The target is a ribonuclease HI family protein from a candidate division WOR-3 bacterium.

Target sequence: MRKCELYIDGSSRGNPGEAGCGFVIYSEGKKLLEKSIYLGVKTNNEAEYFGLIEALKAAREVGCEEIMVYSDSELLVNQINGVYKVRALNLKPLRDEALSLLKFFKKWQITHINREQNFETDFLAKKVSKEGKDGKE

Starting nanobody, numbered sequentially rather than by an antibody scheme: QVQLVETGGGLVQPGGSLRLSCTASGFIFTPPRRTWYRQAPGKQRELVAVILADGDSANYTDSVRGRFTISRDNTKNMVYLQMNSLKPEDTAVYYCNVAGGDSWGQGTQVTVSS

Computed backbone of the complex, before any changes:
Amino acid sequence: MRKCELYIDGSSRGNPGEAGCGFVIYSEGKKLLEKSIYLGVKTNNEAEYFGLIEALKAAREVGCEEIMVYSDSELLVNQINGVYKVRALNLKPLRDEALSLLKFFKKWQITHINREQNFETDFLAKKVSKEGKDGKE
Amino acid sequence: QVQLVETGGGLVQPGGSLRLSCTASGFIFTPPRRTWYRQAPGKQRELVAVILADGDSANYTDSVRGRFTISRDNTKNMVYLQMNSLKPEDTAVYYCNVAGGDSWGQGTQVTVSS
């Protein structure tokens, strides 16, 4: 049974602004995969949700069966865990998509971590929001 | 079951140095993130440092940046905190942990006083 740890983050240069997300997947203490995705113009909270959604898709593709997700977004963590209601019209469909993807896994948990611990994924998310502006976008 | 044991604390004068060690058992695999926290009397436990699985990438809270260095030895399942230029404000019980860890050791006391 493959158990995976997923670290996710999203970053927007403004709220809304040029945005990116990033994630890293670990299993058995080793990094399986890391990815950065340019999102175009998004809010901070949308970028966080896209980080989660893309990480869950990738976790499924690499055969993760049980997952622990780490996020430095208290809003996202509490909305996914059902502690907060989702009132924002732009976030509700993203939350619903993430919950649908989570049902694929035999077990899942999502936990808030300190932003300083999440510096690896913060870098990945910020890198693509800048590269999208400077590069081929 | 994960067990965490912190050692290396003590009484030191301002400007001095200490090296903390964390032994951990009960992991099947090396955790991707290893951390140090500290808790001063009457205050909440706060993150001090974090190091990634590669042993090269680390981050610190601003109050210790440049003075403290976190390191890890994955073959021995050890993590260390080298503390230089210690200040009275660094006085606390120091704890090691992992990302999302909810079990704590007893910690090791660091006291910086004249």

Every structure and binding outcome here is predicted by computer, not measured.

What happens when the nanobody's Thr35 goes to Glu and Gly100 to Arg?

Prediction: The variant scores far below the starting design. No reliable complex emerges. Thr35 originally rests against the target's Gln117 and Gly100 skims its Tyr70, so larger, charged side chains may not fit.

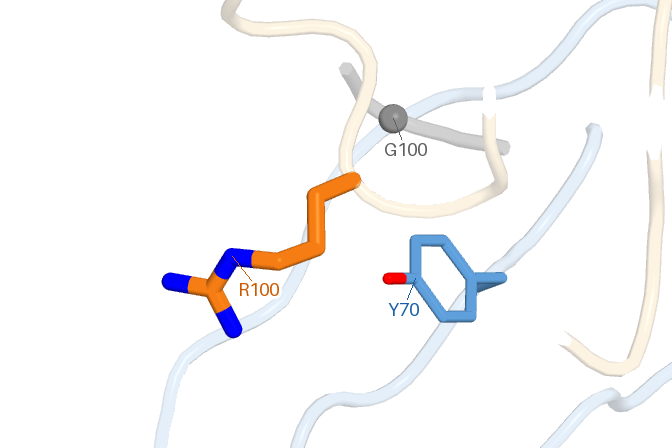
Gly100 to Arg near target Tyr70, overlaid on the earlier pose, with the old side chain gray, the new orange and target residues blue. Here and below, any dashes link polar atoms that lie close in one sampled model; the discussion ignores those that don't recur across predictions.

What about Leu52 to Thr, Ala53 to Pro and Ser57 to Arg, all in CDR2?

Prediction: This is predicted to bind better and becomes the best design so far. Ser57 touched only the target's Phe119. Arg57 adds salt bridges to its Glu34 and Glu120, plausibly outweighing repulsion from its Lys31. Thr52 keeps Phe119 but loses Glu120, while Pro53 settles against the target's Tyr26.

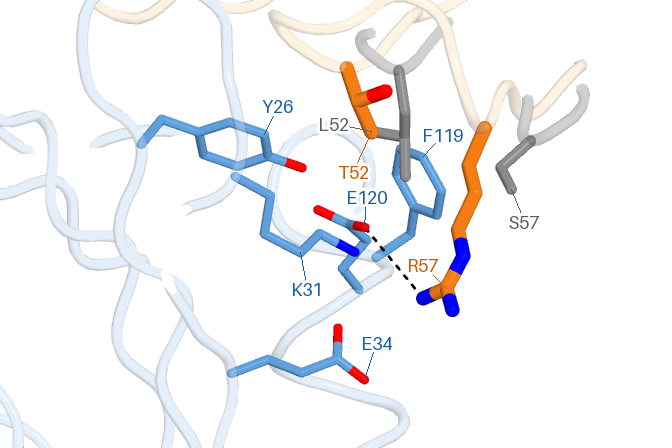
Ser57 to Arg and Leu52 to Thr, with target Glu34, Phe119 and Glu120.

How do Pro53 to Ala and Asp102 to Ser fare?

Prediction: The pair scores above the best design so far, and both are kept. Ala53 touches the target's Gly29 as well as Tyr26, while CDR3 position 102 has no lasting contact either way. Hydrogen bonds to the target's Glu5 and Tyr7 disappear, so the contacts hardly explain the gain.

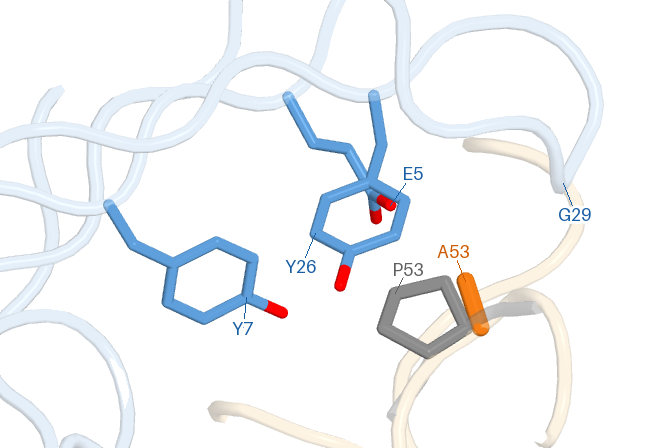
Pro53 to Ala, with target Tyr26 and Gly29.

What follows from Arg33 to Val, in CDR1, with Ala53 to Pro?

Prediction: The design is predicted to bind far better, and both mutations carry forward. Arg33's salt bridge to the target's Glu120 goes, but Val33 nestles against its Tyr7 and Gln117, with a backbone hydrogen bond to Tyr7. Pro53 also meets that tyrosine. Compact, nonpolar groups may suit the aromatic ring, though neither mutation can claim the gain alone.

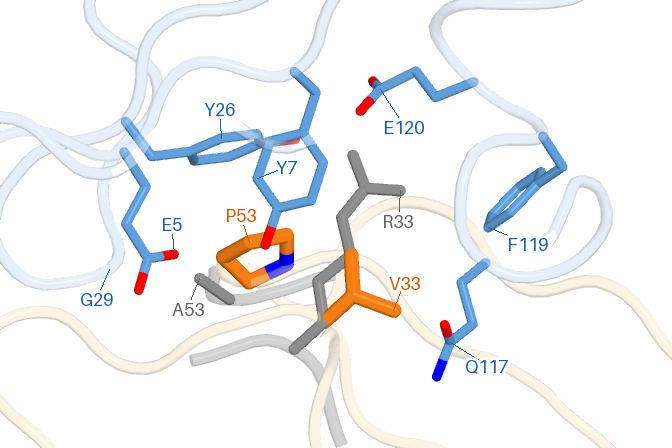
Arg33 to Val and Ala53 to Pro, with target Tyr7, Tyr26, Gln117 and Glu120.

Where do Asn59 to Tyr and Ala99 to Ser lead?

Prediction: They score about level with the best design so far and are not kept. Tyr59 adds contact with the target's Glu116, and Ser99 hydrogen-bonds to its Tyr7. CDR1 loses contacts at Thr30 and Pro31, perhaps offsetting those additions.

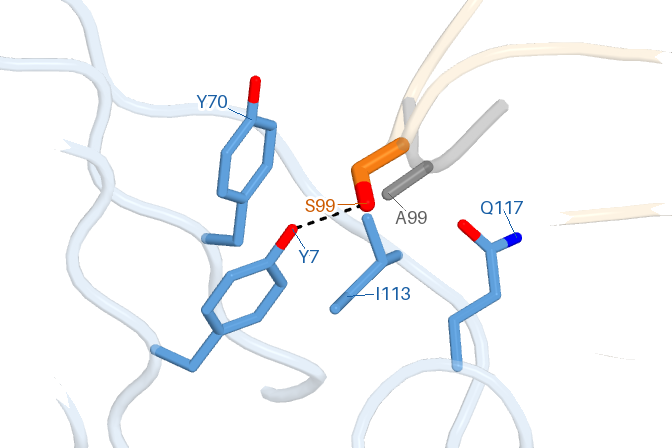
Ala99 to Ser, with target Tyr7 and Tyr70.

What is the effect of Pro32 to Leu and Arg57 to Lys?

Prediction: The combination is computed to be unfavorable. Like the proline, Leu32 only brushes the target. Lys57 keeps the salt bridge to the target's Glu120 but loses the one to Glu34, possibly because its smaller charged tip spans less. The nanobody's Thr30 and Pro31 also lose contacts.

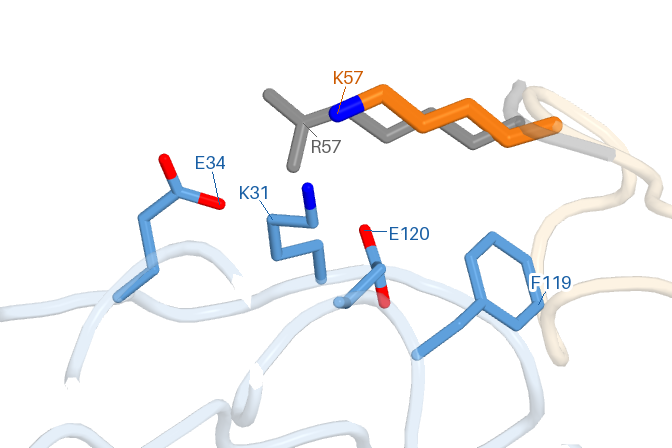
Arg57 to Lys, with target Lys31, Glu34 and Glu120.

How does the design respond to Val50 to Leu and Gly100 to Phe?

Prediction: It scores far below the best design so far. The binding mode becomes uncertain. Val50 sat against the target's Phe119, and Gly100 grazed its Thr111 to Ile113. Either spot may lack room for extra bulk.

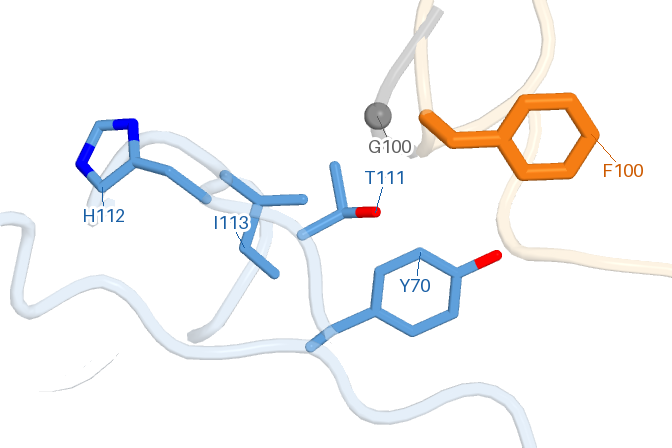
Gly100 to Phe, with target Tyr70, Thr111, His112 and Ile113.

What comes of Pro32 to Gly with Asn59 to Tyr?

Prediction: This is predicted to bind better and is the new best design so far. Pro32 made only glancing contact, whereas Gly32 forms a backbone hydrogen bond with the target's Glu5. Glycine's flexibility and free backbone NH, which proline lacks, may allow this. Tyr59 again reaches the target's Glu116, and the nanobody's Thr35 and Tyr37 gain hydrogen bonds to Gln117.

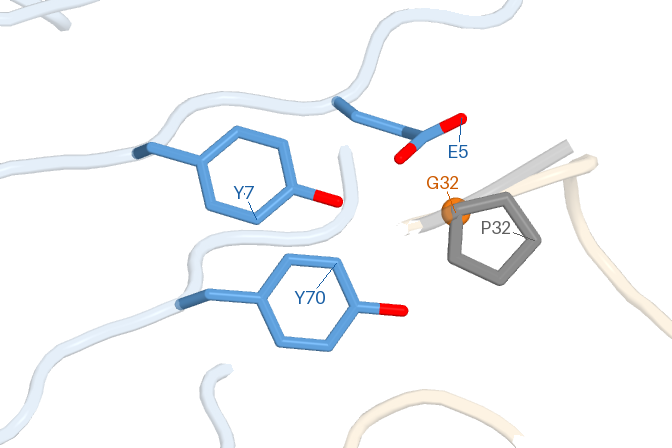
Pro32 to Gly, with target Glu5, Tyr7 and Tyr70.

What do Phe29 to Asp and Thr30 to Arg do?

Prediction: The variant scores about the same, so neither is adopted. Phe29's broad contact with the target's Lys3, Glu66, Ile67 and Met68 becomes a salt bridge to Lys3. Arg30 gives up threonine's hydrogen bond to the target's Glu5 but reaches Met68. The trades may roughly cancel.

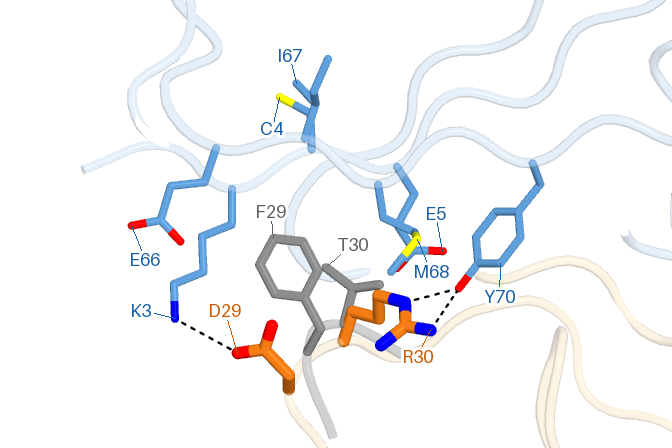
Phe29 to Asp and Thr30 to Arg, with target Lys3, Glu5, Glu66 and Met68.

How about Gly32 to Ile and Pro53 to Ala?

Prediction: These are computed to be strongly unfavorable. Ile32 touches the target's Glu5 without the backbone hydrogen bond, and Ala53 loses its Tyr7. Since alanine was part of an improvement in round 3, the bulky Ile32 is the likelier cause.

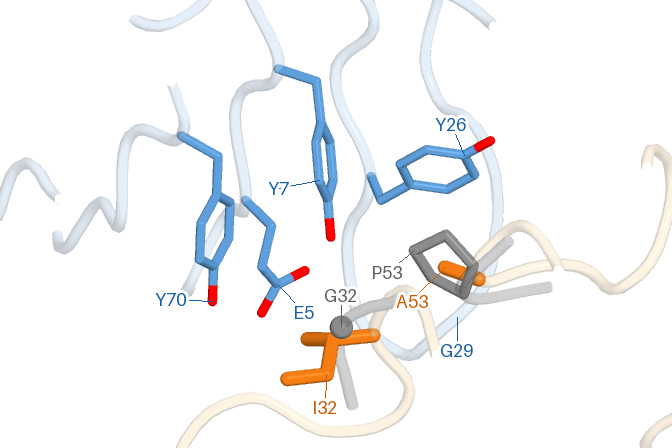
Gly32 to Ile and Pro53 to Ala, with target Glu5, Tyr7 and Tyr26.

What happens with Val33 to Ile and Tyr59 to Asn?

Prediction: Little change is computed, and the best design so far stands. Ile33 preserves the backbone bond to the target's Tyr7 and adds contact with its Gln117, while Asn59 loses its Glu116. Position 59 has now changed in two neutral rounds, suggesting that Gly32 drove round 8.

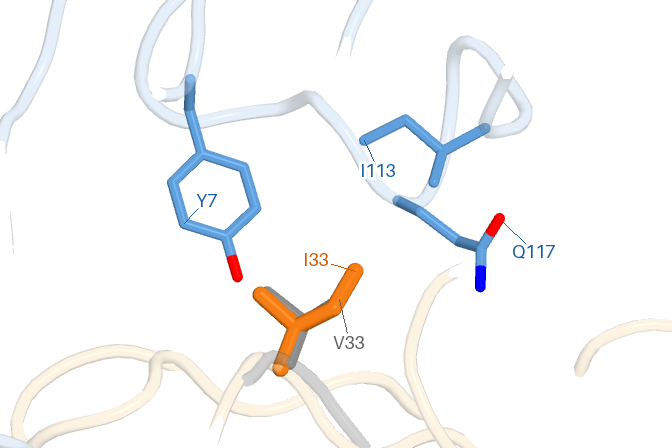
Val33 to Ile, with target Tyr7 and Gln117.

How do Pro53 to Glu, Asp54 to Glu and Gly100 to Asn fare?

Prediction: The trio scores far below the best design so far. No dependable pose remains. Pro53 lay against the target's Tyr7 and Tyr26, an awkward place for a charge, and Asp54 bonded backbone to backbone with its Gly29. Gly100 has now been replaced in every variant without a clear pose, though never alone.

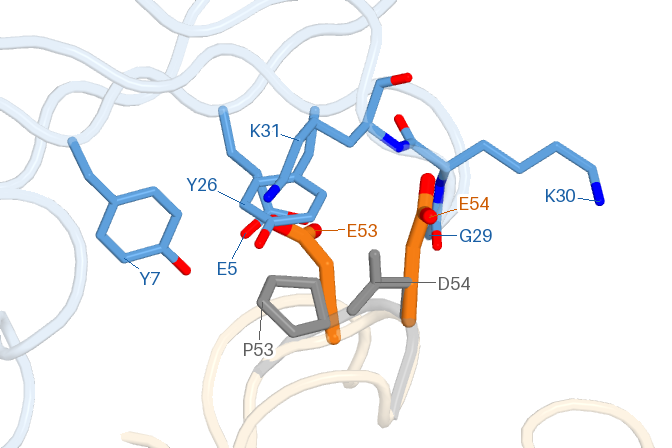
Pro53 to Glu and Asp54 to Glu, overlaid on the earlier pose, with target Tyr7, Tyr26 and Gly29.

What about Pro31 to Tyr and Thr35 to Ser?

Prediction: The result is predicted to bind worse. Tyr31 keeps proline's contacts with the target's Glu28 and Gly29, but Ser35 loses the hydrogen bond to its Gln117. The nanobody's Thr30 and Asp54 lose hydrogen bonds too, hinting that the loops shift.

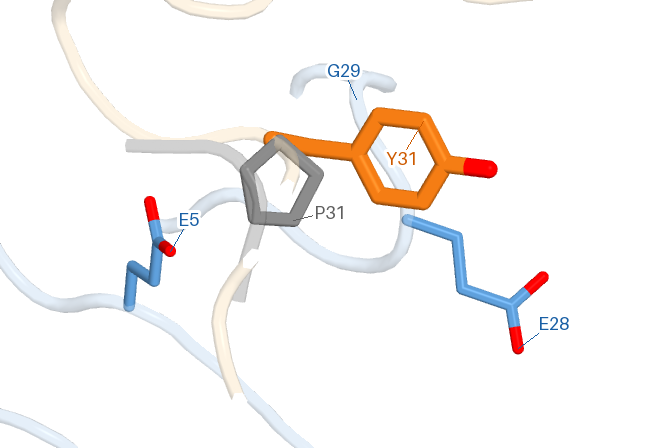
Pro31 to Tyr, with target Glu5, Glu28 and Gly29.

Where do Thr30 to Arg, Val33 to Thr and Thr52 to Ala lead?

Prediction: Together they are computed to be highly unfavorable. Arg30 forms a salt bridge with the target's Glu5, and Ala52 adds contact with its Glu120. However, polar Thr33 no longer leans on the target's Tyr7, despite keeping the backbone bond, and Gly32 loses its bond to Glu5. Those losses may outweigh the gains.

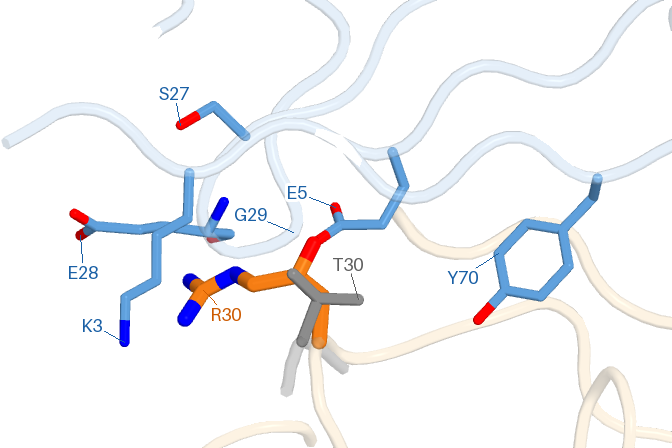
Thr30 to Arg, with target Lys3, Glu5 and Glu28.

What follows from Pro53 to Ile and Ala58 to Leu?

Prediction: This variant is predicted to bind far worse. Ile53 keeps both target tyrosines and adds Gly29, while position 58 still only skims the target's Phe119. The nanobody's Pro31 and Gly32 lose contacts, so the larger isoleucine may be displacing CDR1.

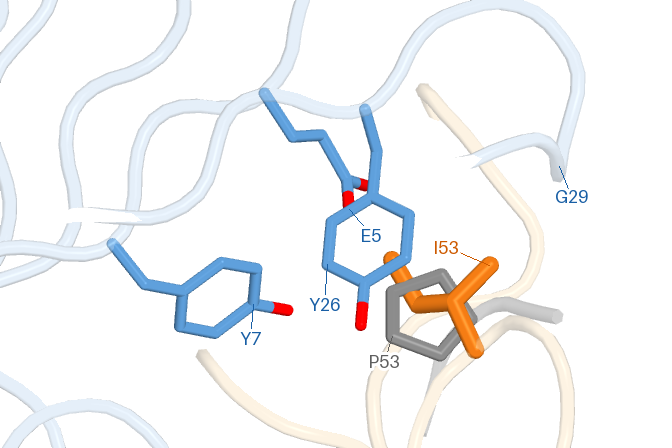
Pro53 to Ile, with target Tyr7, Tyr26 and Gly29.

The best design overall comes from round 8 and scores far above the start, with a confidently predicted interface. It carries Gly32, Val33, Thr52, Pro53, Arg57, Tyr59 and Ser102.

Final sequence: QVQLVETGGGLVQPGGSLRLSCTASGFIFTPGVRTWYRQAPGKQRELVAVITPDGDRAYYTDSVRGRFTISRDNTKNMVYLQMNSLKPEDTAVYYCNVAGGSSWGQGTQVTVSS

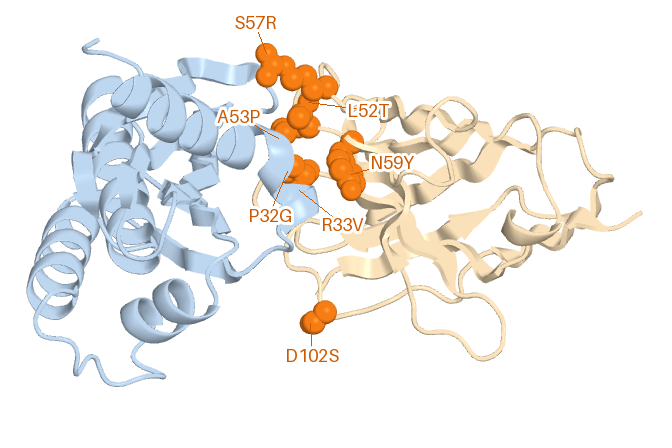
The final complex, target pale blue and nanobody pale orange, with side chains that differ from the start as orange spheres.

What does this target want? The predictions favor a CDR1 whose backbone bonds to the target's Glu5 and Tyr7, with glycine at 32 and valine or isoleucine at 33. They favor a small nonpolar residue at 53, by the target's Tyr7 and Tyr26, and arginine at 57, near its Glu34 and Glu120. The nanobody's Thr35 and Tyr37 hydrogen-bond to the target's Gln117, while Val50 and Thr52 cover Phe119. Position 59 accepts asparagine or tyrosine.

Although no mutation was tested alone, the predictions argue against bulk at 32, large or charged residues at 53, and replacing Gly100. They also disfavor gaining side-chain contacts at the cost of CDR1's backbone hydrogen bonds.